Scientist: The surface our nanobody covers, on the ribonuclease P protein component of Mycoplasmopsis synoviae, is a largely hydrophobic stretch of sheet flanked by helices rich in charged side chains.

The target sequence is: MKKQYRLRKNWEFDLVLKNKKFIANKYVIVYYKKASAFKVGITVPKKFANSVGRNYHKRQMKAIVHKMNLYNYPYEMVIIIRKNFINCNFLTKVIEIEKIFTQFKQQNEKIK

The starting binder is: QVQLVESGGGLVQPGGSLRLSCAASGRFFSSDELNWVRQPPGKGLEWVSGILVAGGPTTYADSVEGRFTIIRDNDKKMVYLQMTSLKTEDTAVYYCARTSIFSDDFEYEGQGTQVTVSS

Folding the sequences together gives this model.
């Protein structure tokens, strides 16, 4: 994922979280804020995986974000991985993440 | 600085209920998480439940899901752990702990509160 699409500094994550808008299922929590350009931060809580496991699941989520082609959305997002994401296969991850982002689009892209 | 002080432990019979309290004071970031962790006799620390300061769904270890509920009261600056259907395996010292989505470490401030589940 290119640097321009990543939230990098802790204060960047905190700004998204302070907005207190989120959508969630048993696989992920997605906090979001409207912005001029797309950025995403992905975190896997240490309580659910060791460092190898956290990197593995983070890479899988990055692949799903890429597949959904979100790079032109005017949002900054923090994606927090939940334990059900860790405990399922990649096909299930893709299905459930695409499902919640479809819900996000329906809620936030309604006709003016 | 963050201050976390636990109370409400005690001796209960299997199947019983107990509510733990954590007085949570100081400045918290939205990226902070408030947690309950426990240490069973002769074992290491085990994460039990958590809630993000920013809000969102509560989280639970598999061993306690459906029996324990984490509750945050912002007005009173309190975090609670409502425990029901207690088992002997729940016997432990329980700590209230802070972490953040960026940290590898839990912060523990108090001595914890002892929960003993015994017939």
């Amino acid at each position: 994922m290119k640097k321009q699409y990543r939230l990098r500094k802790n204060w960047e994550f905190d700004l998204v979280l302070k907005n207190k808008k989120f959508i969630a299922n048993k696989y992920v929590i997605v906090y979001y804020k409207k912005a001029s350009a797309f950025k995403v931060g992905i975190t896997v809580p240490k309580k659910f995986a060791n460092s190898v496991g956290r990197n593995y699941h983070k890479r899988q989520m990055k692949a799903i974000v890429h597949k959904m082609n979100l790079y032109n959305y005017p949002y900054e997002m923090v994606i927090i991985i939940r334990k059900n994401f860790i405990n399922c296969n990649f096909l299930t991850k893709v299905i459930e993440i695409e499902k919640i982002f479809t819900q996000f689009k329906q809620q936030n892209e309604k006709i003016k | 600085q963050v201050q976390l002080v636990e109370s409400g432990g005690g001796l209960v019979q299997p199947g019983g209920s107990l509510r733990l309290s954590c007085a949570a004071s100081g400045r918290f970031f939205s990226s902070d998480e408030l947690n309950w962790v426990r240490q069973p006799p002769g074992k290491g620390l085990e994460w039990v439940s958590g809630i993000l300061v920013a809000g969102g769904p509560t989280t639970y270890a598999d061993s306690v899901e459906g029996r324990f509920t984490i509750i945050r009261d912002n007005d009173k600056k309190m975090v609670y752990l409502q425990m029901t259907s207690l088992k002997t395996e729940d016997t432990a010292v329980y700590y209230c702990a802070r972490t953040s989505i960026f940290s590898d470490d839990f912060e523990y401030e108090g001595q914890g509160t002892q929960v003993t589940v015994s017939s």

Colleague: The structures and effects on binding here are a prediction model's informed guesses, not measurements. Numbering runs sequentially along each chain, rather than by an antibody scheme. Each trial makes replacements in the parent, the best binder so far.

Scientist: Tell me whether p.Leu52Tyr in CDR2, with p.Phe102His and p.Ser103Asn in CDR3, leaves binding better or worse.

Colleague: Better, by prediction, so this becomes the parent. Leu52 lay against target Tyr31, whereas Tyr52 reaches Ile29 and Ile80 on the sheet. His102 keeps phenylalanine's packing against target Asn10 and Phe13 and adds hydrogen bonds to Asn10 and Asp14, so a polar ring plausibly suits that helix. Position 103 makes no lasting contact either way. The individual contributions can't be separated.

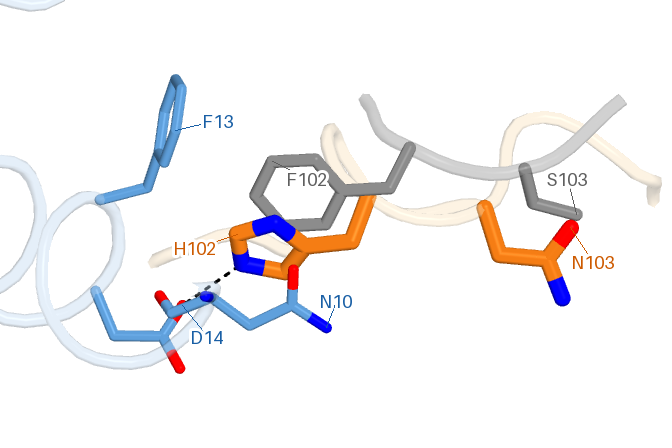
Replacements p.Phe102His and p.Ser103Asn near target Asn10, Phe13 and Asp14, with old side chains gray, new ones orange and target residues blue. In every panel, a dashed line is a polar contact in that particular model; a bond that most other predictions lack is treated as absent in the text.

Scientist: Would adopting p.Ser30Glu in CDR1, with p.Tyr52Ile and p.Ala54Val in CDR2, improve our hit?

Colleague: No, a large predicted setback. The parent's Ser30 touches target Leu17 and Lys18, while its Tyr52 and Ala54 cover the sheet. The variant can't be placed reliably, so its contacts offer no explanation.

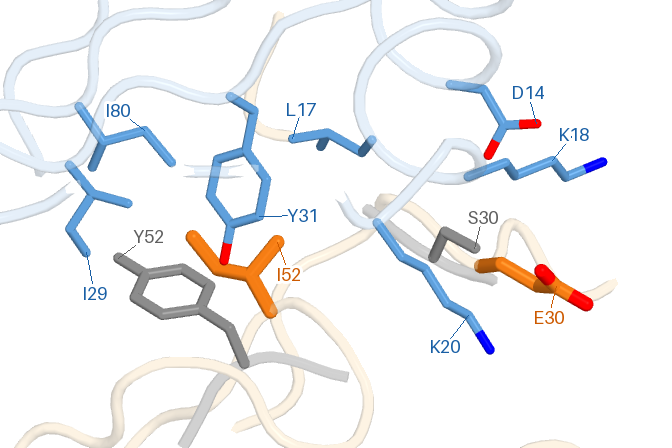
Replacements p.Tyr52Ile and p.Ser30Glu, with target Leu17, Lys18, Ile29 and Ile80.

Scientist: Would ordering p.Tyr52Ala, p.Pro57Ile and p.Asp105Met give me a better binder?

Colleague: No, a far worse one is expected, with no dependable binding orientation. The parent's Pro57, in CDR2, nestles against target Ala24, Ile29 and Arg82, and its Asp105, in CDR3, pairs with target Lys46. Disturbing these while removing the Tyr52 ring may cost too much.

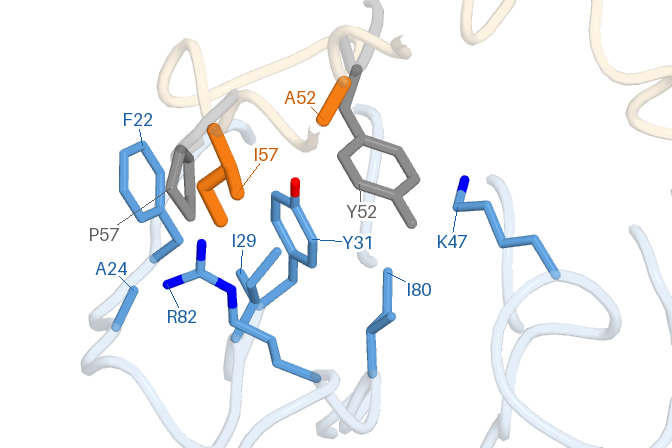
Replacements p.Pro57Ile and p.Tyr52Ala overlaid on the parent's pose, with target Ala24, Ile29, Ile80 and Arg82.

Scientist: Is binding better after p.Ser31Trp in CDR1, or not?

Colleague: Better, yes, as modelled, and it carries forward. Serine's hydrogen bond to target Asp14 gives way to packing against Asp14 and Lys18. The broad ring presumably compensates by covering more helix, although binder Ala54 loses touch with target Leu17.

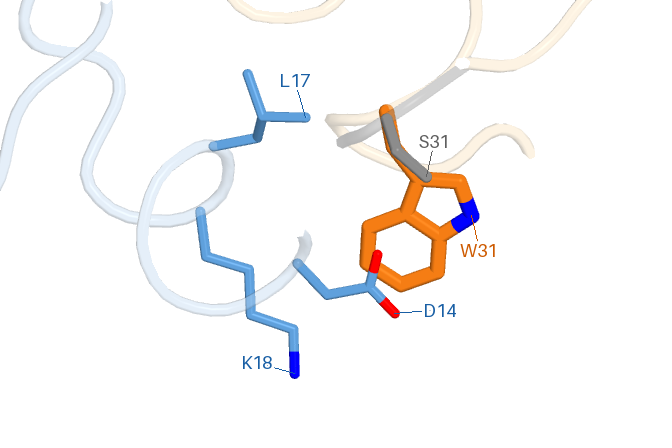
Replacement p.Ser31Trp, with target Asp14, Leu17 and Lys18.

Scientist: Where does the variant with p.Trp31Tyr, p.Ala54Trp and p.Gly55Ile land relative to the parent?

Colleague: On par in the predictions, so the parent stays. Binder Tyr31 shifts to target Leu17, and Trp54 finds no steady partner. Ile55 trades glycine's backbone hydrogen bond to target Tyr31 for contact with target Phe22 and Ile29. Gains and losses seem to cancel.

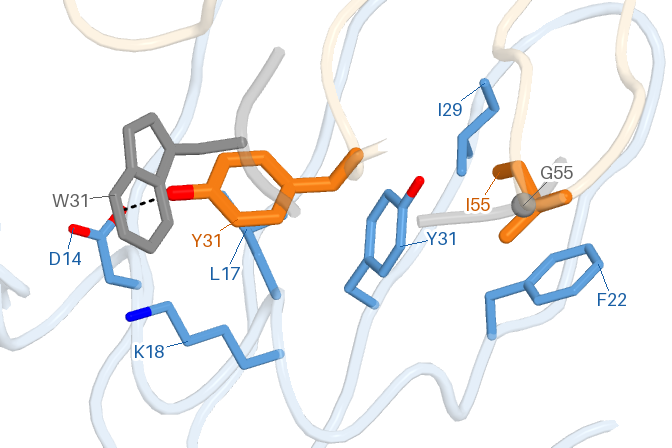
Replacements p.Trp31Tyr and p.Gly55Ile, with target Leu17, Phe22, Ile29 and Tyr31.

Scientist: Do p.Phe28Leu, p.Phe29Ser and p.Trp31Ser, all in CDR1, leave binding better or worse?

Colleague: Better, as computed, making this the parent. Ser31 gives up tryptophan's packing and regains its hydrogen bond to target Asp14. Since tryptophan beat serine when tried alone, the gain probably comes from positions 28 and 29. Neither steadily touches the target before or after, so contacts don't explain it.

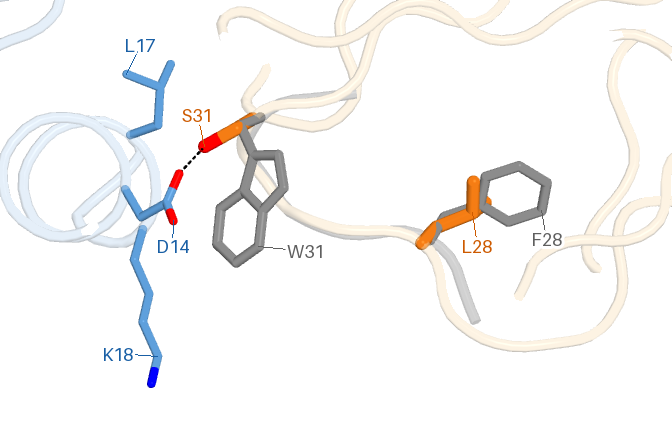
Replacements p.Trp31Ser and p.Phe28Leu, with target Asp14, Leu17 and Lys18.

Scientist: Would switching to p.Ser30Ile, p.Tyr52Thr and p.His102Gln be an improvement?

Colleague: No, a major setback is predicted. Ile30 touches more helix, but Thr52 exchanges packing against target Ile29 and Ile80 for a hydrogen bond to target Tyr31. Gln102 still bonds to target Asn10 but no longer to Asp14. Those losses may outweigh the additions.

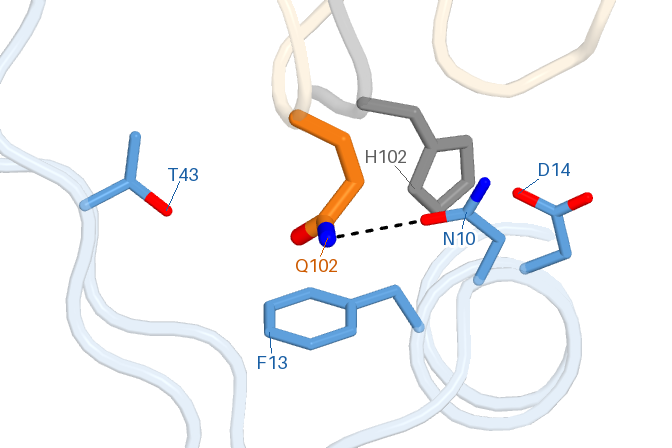
Replacement p.His102Gln, with target Asn10, Phe13 and Asp14.

Scientist: Would p.Pro57Phe alone give me a better binder?

Colleague: No, a worse one, by prediction. Phenylalanine keeps proline's partners and adds target Phe22, while the backbone bond to target Tyr31 moves from binder Gly55 to Ala54. Proline's rigidity may hold CDR2 in a shape worth more than the extra contact.

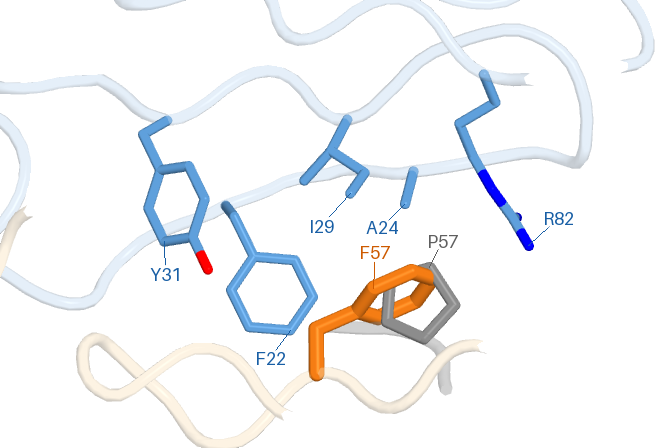
Replacement p.Pro57Phe, with target Phe22, Ala24, Ile29 and Arg82.

Scientist: Is binding better after p.Ser31Lys, p.Tyr52Ile and p.Ala54Arg?

Colleague: No, it's predicted to be much worse, and the new contacts are too uncertain to read. Serine's hydroxyl and tyrosine's ring go, and two positive charges arrive near a lysine-rich surface, which could repel them.

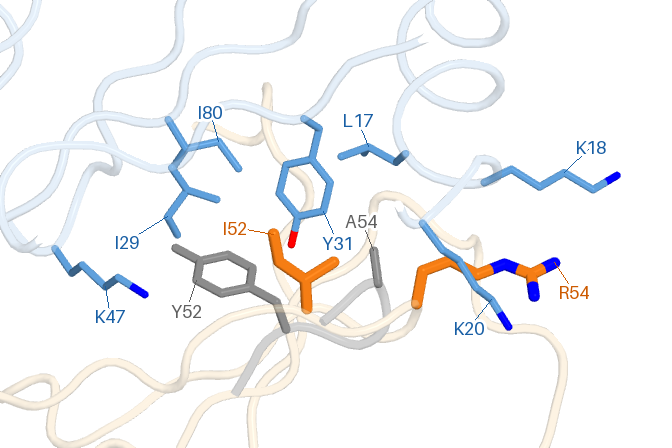
Replacements p.Tyr52Ile and p.Ala54Arg, with target Leu17, Lys20, Ile29 and Ile80.

Scientist: Where does the trial of p.Leu28Phe, p.Tyr52Phe and p.His102Phe land?

Colleague: Far below the parent, as modelled. Position 28 stays out of contact, and Phe52 keeps target Ile29 but loses Ile80. Phe102 still meets target Asn10 and Phe13, without histidine's hydrogen bonds. An aromatic ring alone seems insufficient at one or both sites.

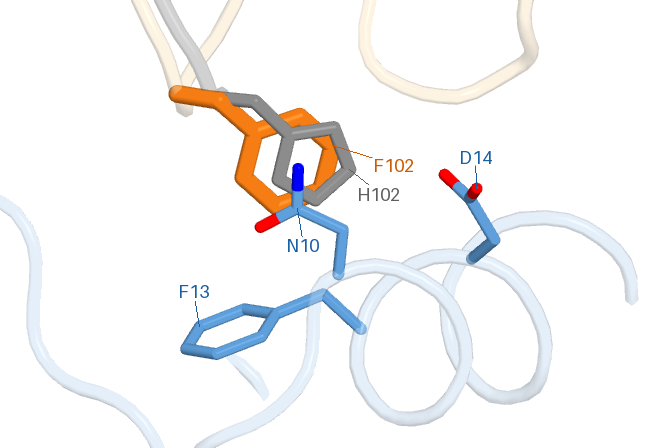
Replacement p.His102Phe, with target Asn10, Phe13 and Asp14.

Scientist: Tell me whether p.Ala54Met, p.His102Leu and p.Asp105Val help or hurt.

Colleague: They hurt predicted binding badly. Met54 swaps target Tyr31 for Lys20, Leu102 packs without hydrogen bonding, and Val105 only grazes target Lys46, where aspartate made a salt bridge. Hydrophobic side chains probably serve these polar partners poorly.

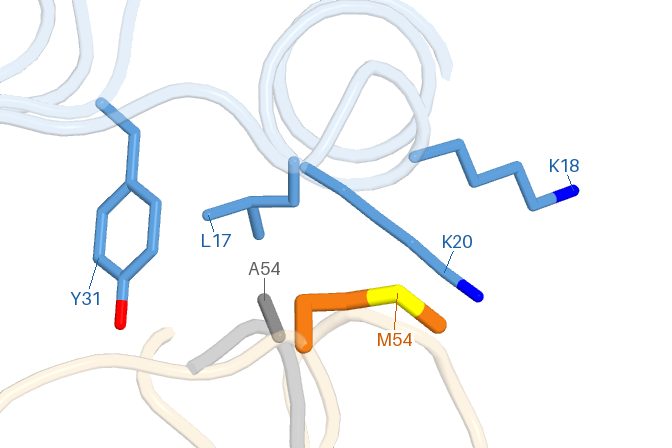
Replacement p.Ala54Met, with target Leu17, Lys20 and Tyr31.

Scientist: Would swapping in p.Ser30Tyr, p.Ser31Thr and p.Gly56Asp improve our hit?

Colleague: No, a computed setback. Tyr30 extends from target Leu17 to Lys18 and Lys20, but Thr31 touches target Asp14 without serine's hydrogen bond. Asp56 loses glycine's faint contact with the sheet, and neighbouring Pro57 leaves target Ala24 and Arg82, suggesting that CDR2 shifts unfavorably.

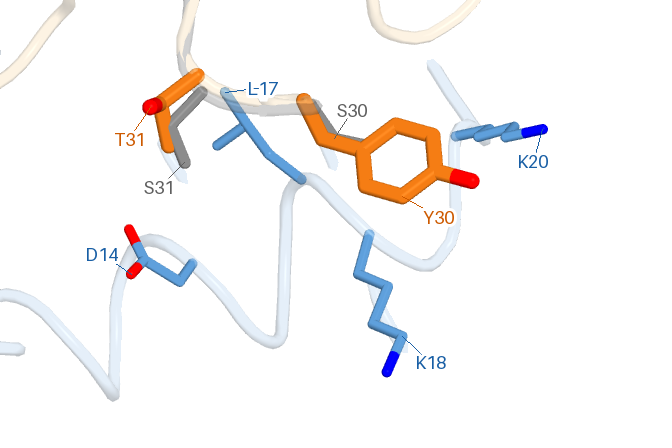
Replacements p.Ser30Tyr and p.Ser31Thr, with target Asp14, Leu17, Lys18 and Lys20.

Scientist: Would ordering p.Gly55Leu, p.His102Tyr and p.Asp104Leu get me a better binder?

Colleague: No, a much worse one is expected. The parent hydrogen-bonds through all three positions, including from Asp104 to the backbone of target Lys46. With no trustworthy placement for the variant, the cause stays open.

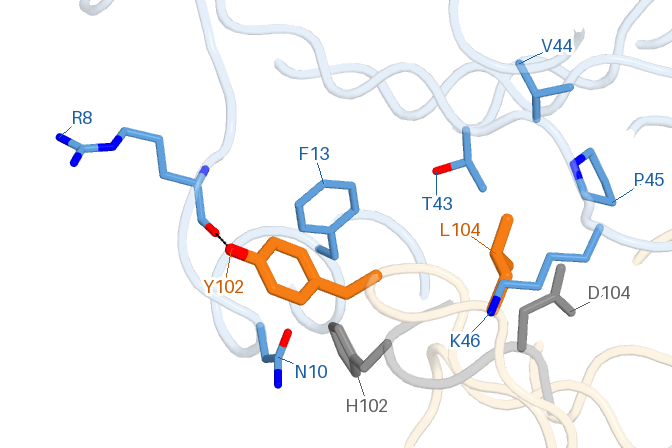
Replacements p.His102Tyr and p.Asp104Leu, with target Asn10, Phe13 and Lys46.

Scientist: Is binding better after p.Ser31Tyr, p.Ile101Trp and p.His102Gln, or not?

Colleague: It's far worse, by prediction. In CDR3, Trp101 keeps isoleucine's contacts with target Phe13 and Thr43 and adds Gly41, Ile42 and Val78. However, binder positions 31 and 102 both stop hydrogen-bonding to target Asp14, which extra bulk may not repay.

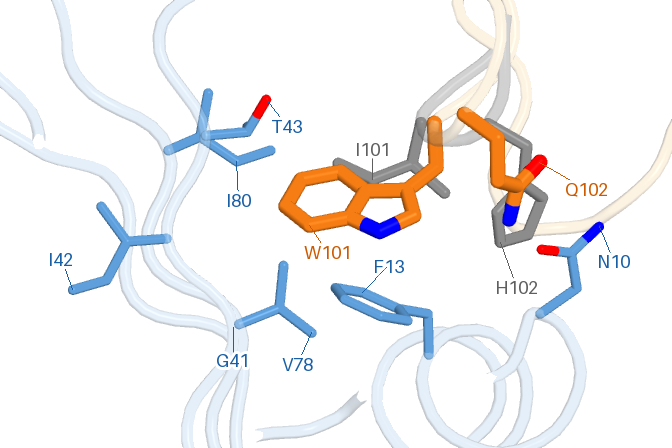
Replacements p.Ile101Trp and p.His102Gln, with target Asn10, Phe13, Thr43 and Val78.

Scientist: Where do p.Glu33Asp, p.Thr58Met and p.His102Pro put us?

Colleague: Far below the parent, as computed. Asp33 preserves the salt bridge to target Lys47, and position 58 still just brushes target Arg82. Pro102 retains only target Phe13, making its lost hydrogen bonds and constrained backbone the likeliest causes.

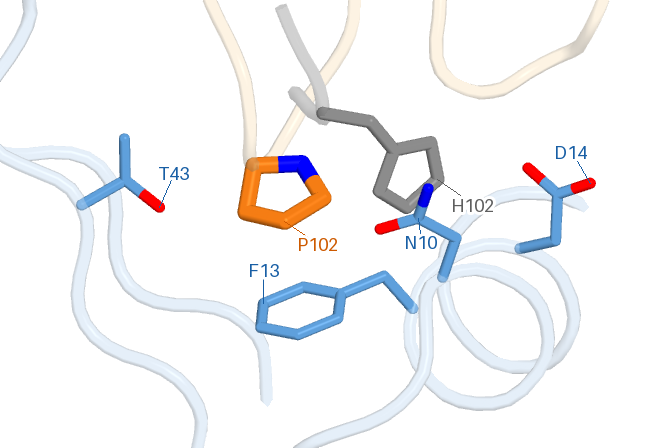
Replacement p.His102Pro, with target Asn10, Phe13 and Asp14.

Scientist: Do p.Gly55Phe, p.Thr58Gln and p.Asp105Gln leave binding better or worse?

Colleague: Much worse, in the model. Phe55 keeps the backbone bond to target Tyr31 and adds contact with Lys20, while position 58 remains marginal. Neutral Gln105 loses the salt bridge to target Lys46, and binder Ile101 leaves target Thr43, so CDR3 may be loosening.

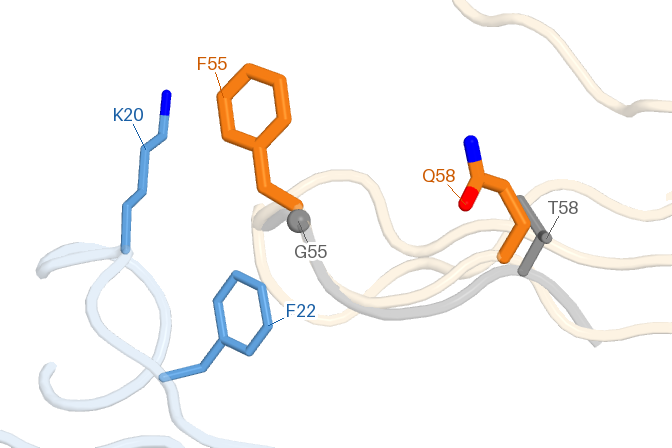
Replacements p.Gly55Phe and p.Thr58Gln, with target Lys20 and Phe22.

Scientist: Would moving to p.Tyr52Arg, p.Ala54Pro and p.His102Phe improve on the parent?

Colleague: No, a severe predicted setback. Arg52 leaves the two target isoleucines for Tyr31, Pro54 loses alanine's contacts, and Phe102 lacks histidine's hydrogen bonds. The hold on both sheet and helix appears to suffer.

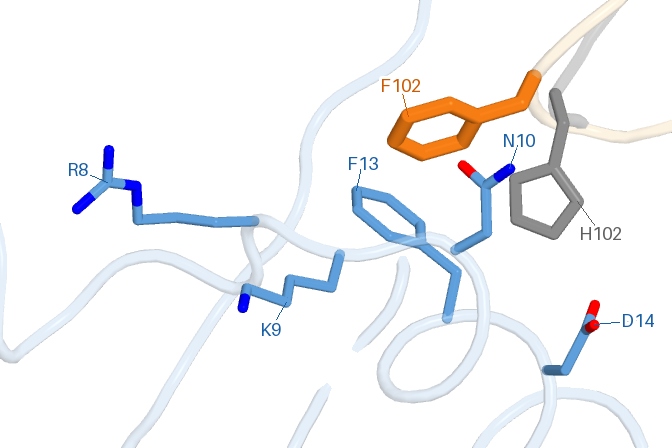
Replacement p.His102Phe, with target Arg8, Asn10, Phe13 and Asp14.

Scientist: Would p.Tyr52Met, p.Ala54Leu and p.Asp104Tyr give me a better binder?

Colleague: No, a far worse one is predicted. They alter the parent's packing on the sheet and remove an acid beside target Lys46, but the modelled complex is too uncertain to show which matters.

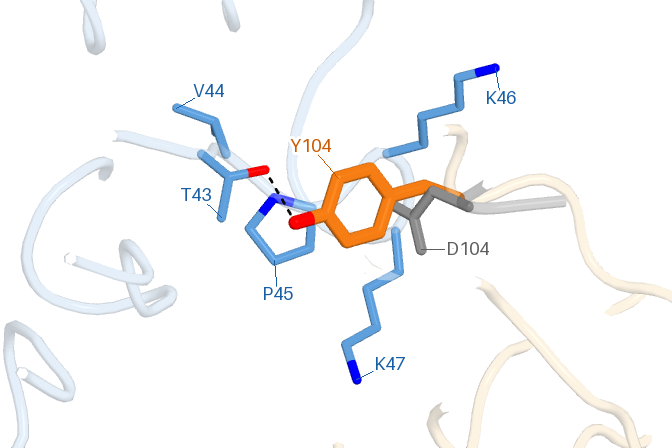
Replacement p.Asp104Tyr, with target Pro45, Lys46 and Lys47.

Scientist: Which design is best overall?

Colleague: The one carrying p.Phe28Leu, p.Phe29Ser, p.Leu52Tyr, p.Phe102His and p.Ser103Asn. It is predicted to bind far better than the start, with a confidently modelled interface.

Its sequence is: QVQLVESGGGLVQPGGSLRLSCAASGRLSSSDELNWVRQPPGKGLEWVSGIYVAGGPTTYADSVEGRFTIIRDNDKKMVYLQMTSLKTEDTAVYYCARTSIHNDDFEYEGQGTQVTVSS

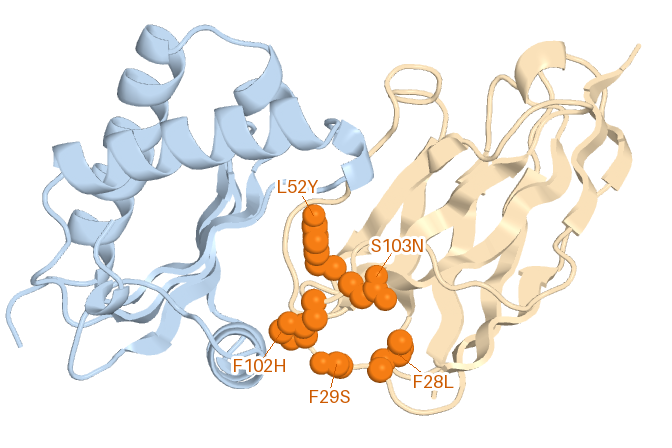
The whole final complex, with the target pale blue, the binder pale orange and side chains that differ from the start as orange spheres.

Scientist: So what does this target want from a binder?

Colleague: The predictions favor tyrosine at binder position 52, over target Ile29 and Ile80, and histidine at 102, hydrogen-bonding to target Asn10 and Asp14. Every trial replacing either fares far worse, though always alongside other replacements. Compact Ala54 and rigid Pro57 cover more sheet, Ile101 meets target Phe13 and Thr43, and framework Trp47 rests against target Lys47 and Phe48. Binder acids answer the target's lysines: Glu33 at Lys47, Asp62 at Lys83, and Asp104 and Asp105 at Lys46. In CDR1, position 31 accepts serine or tryptophan, and Leu28 with Ser29 is preferred to two phenylalanines.

The predictions argue against removing the CDR3 acids, putting phenylalanine at 57, or giving up the hydrogen bonds at 102 for packing alone. Touching more of this target does not by itself improve predicted binding.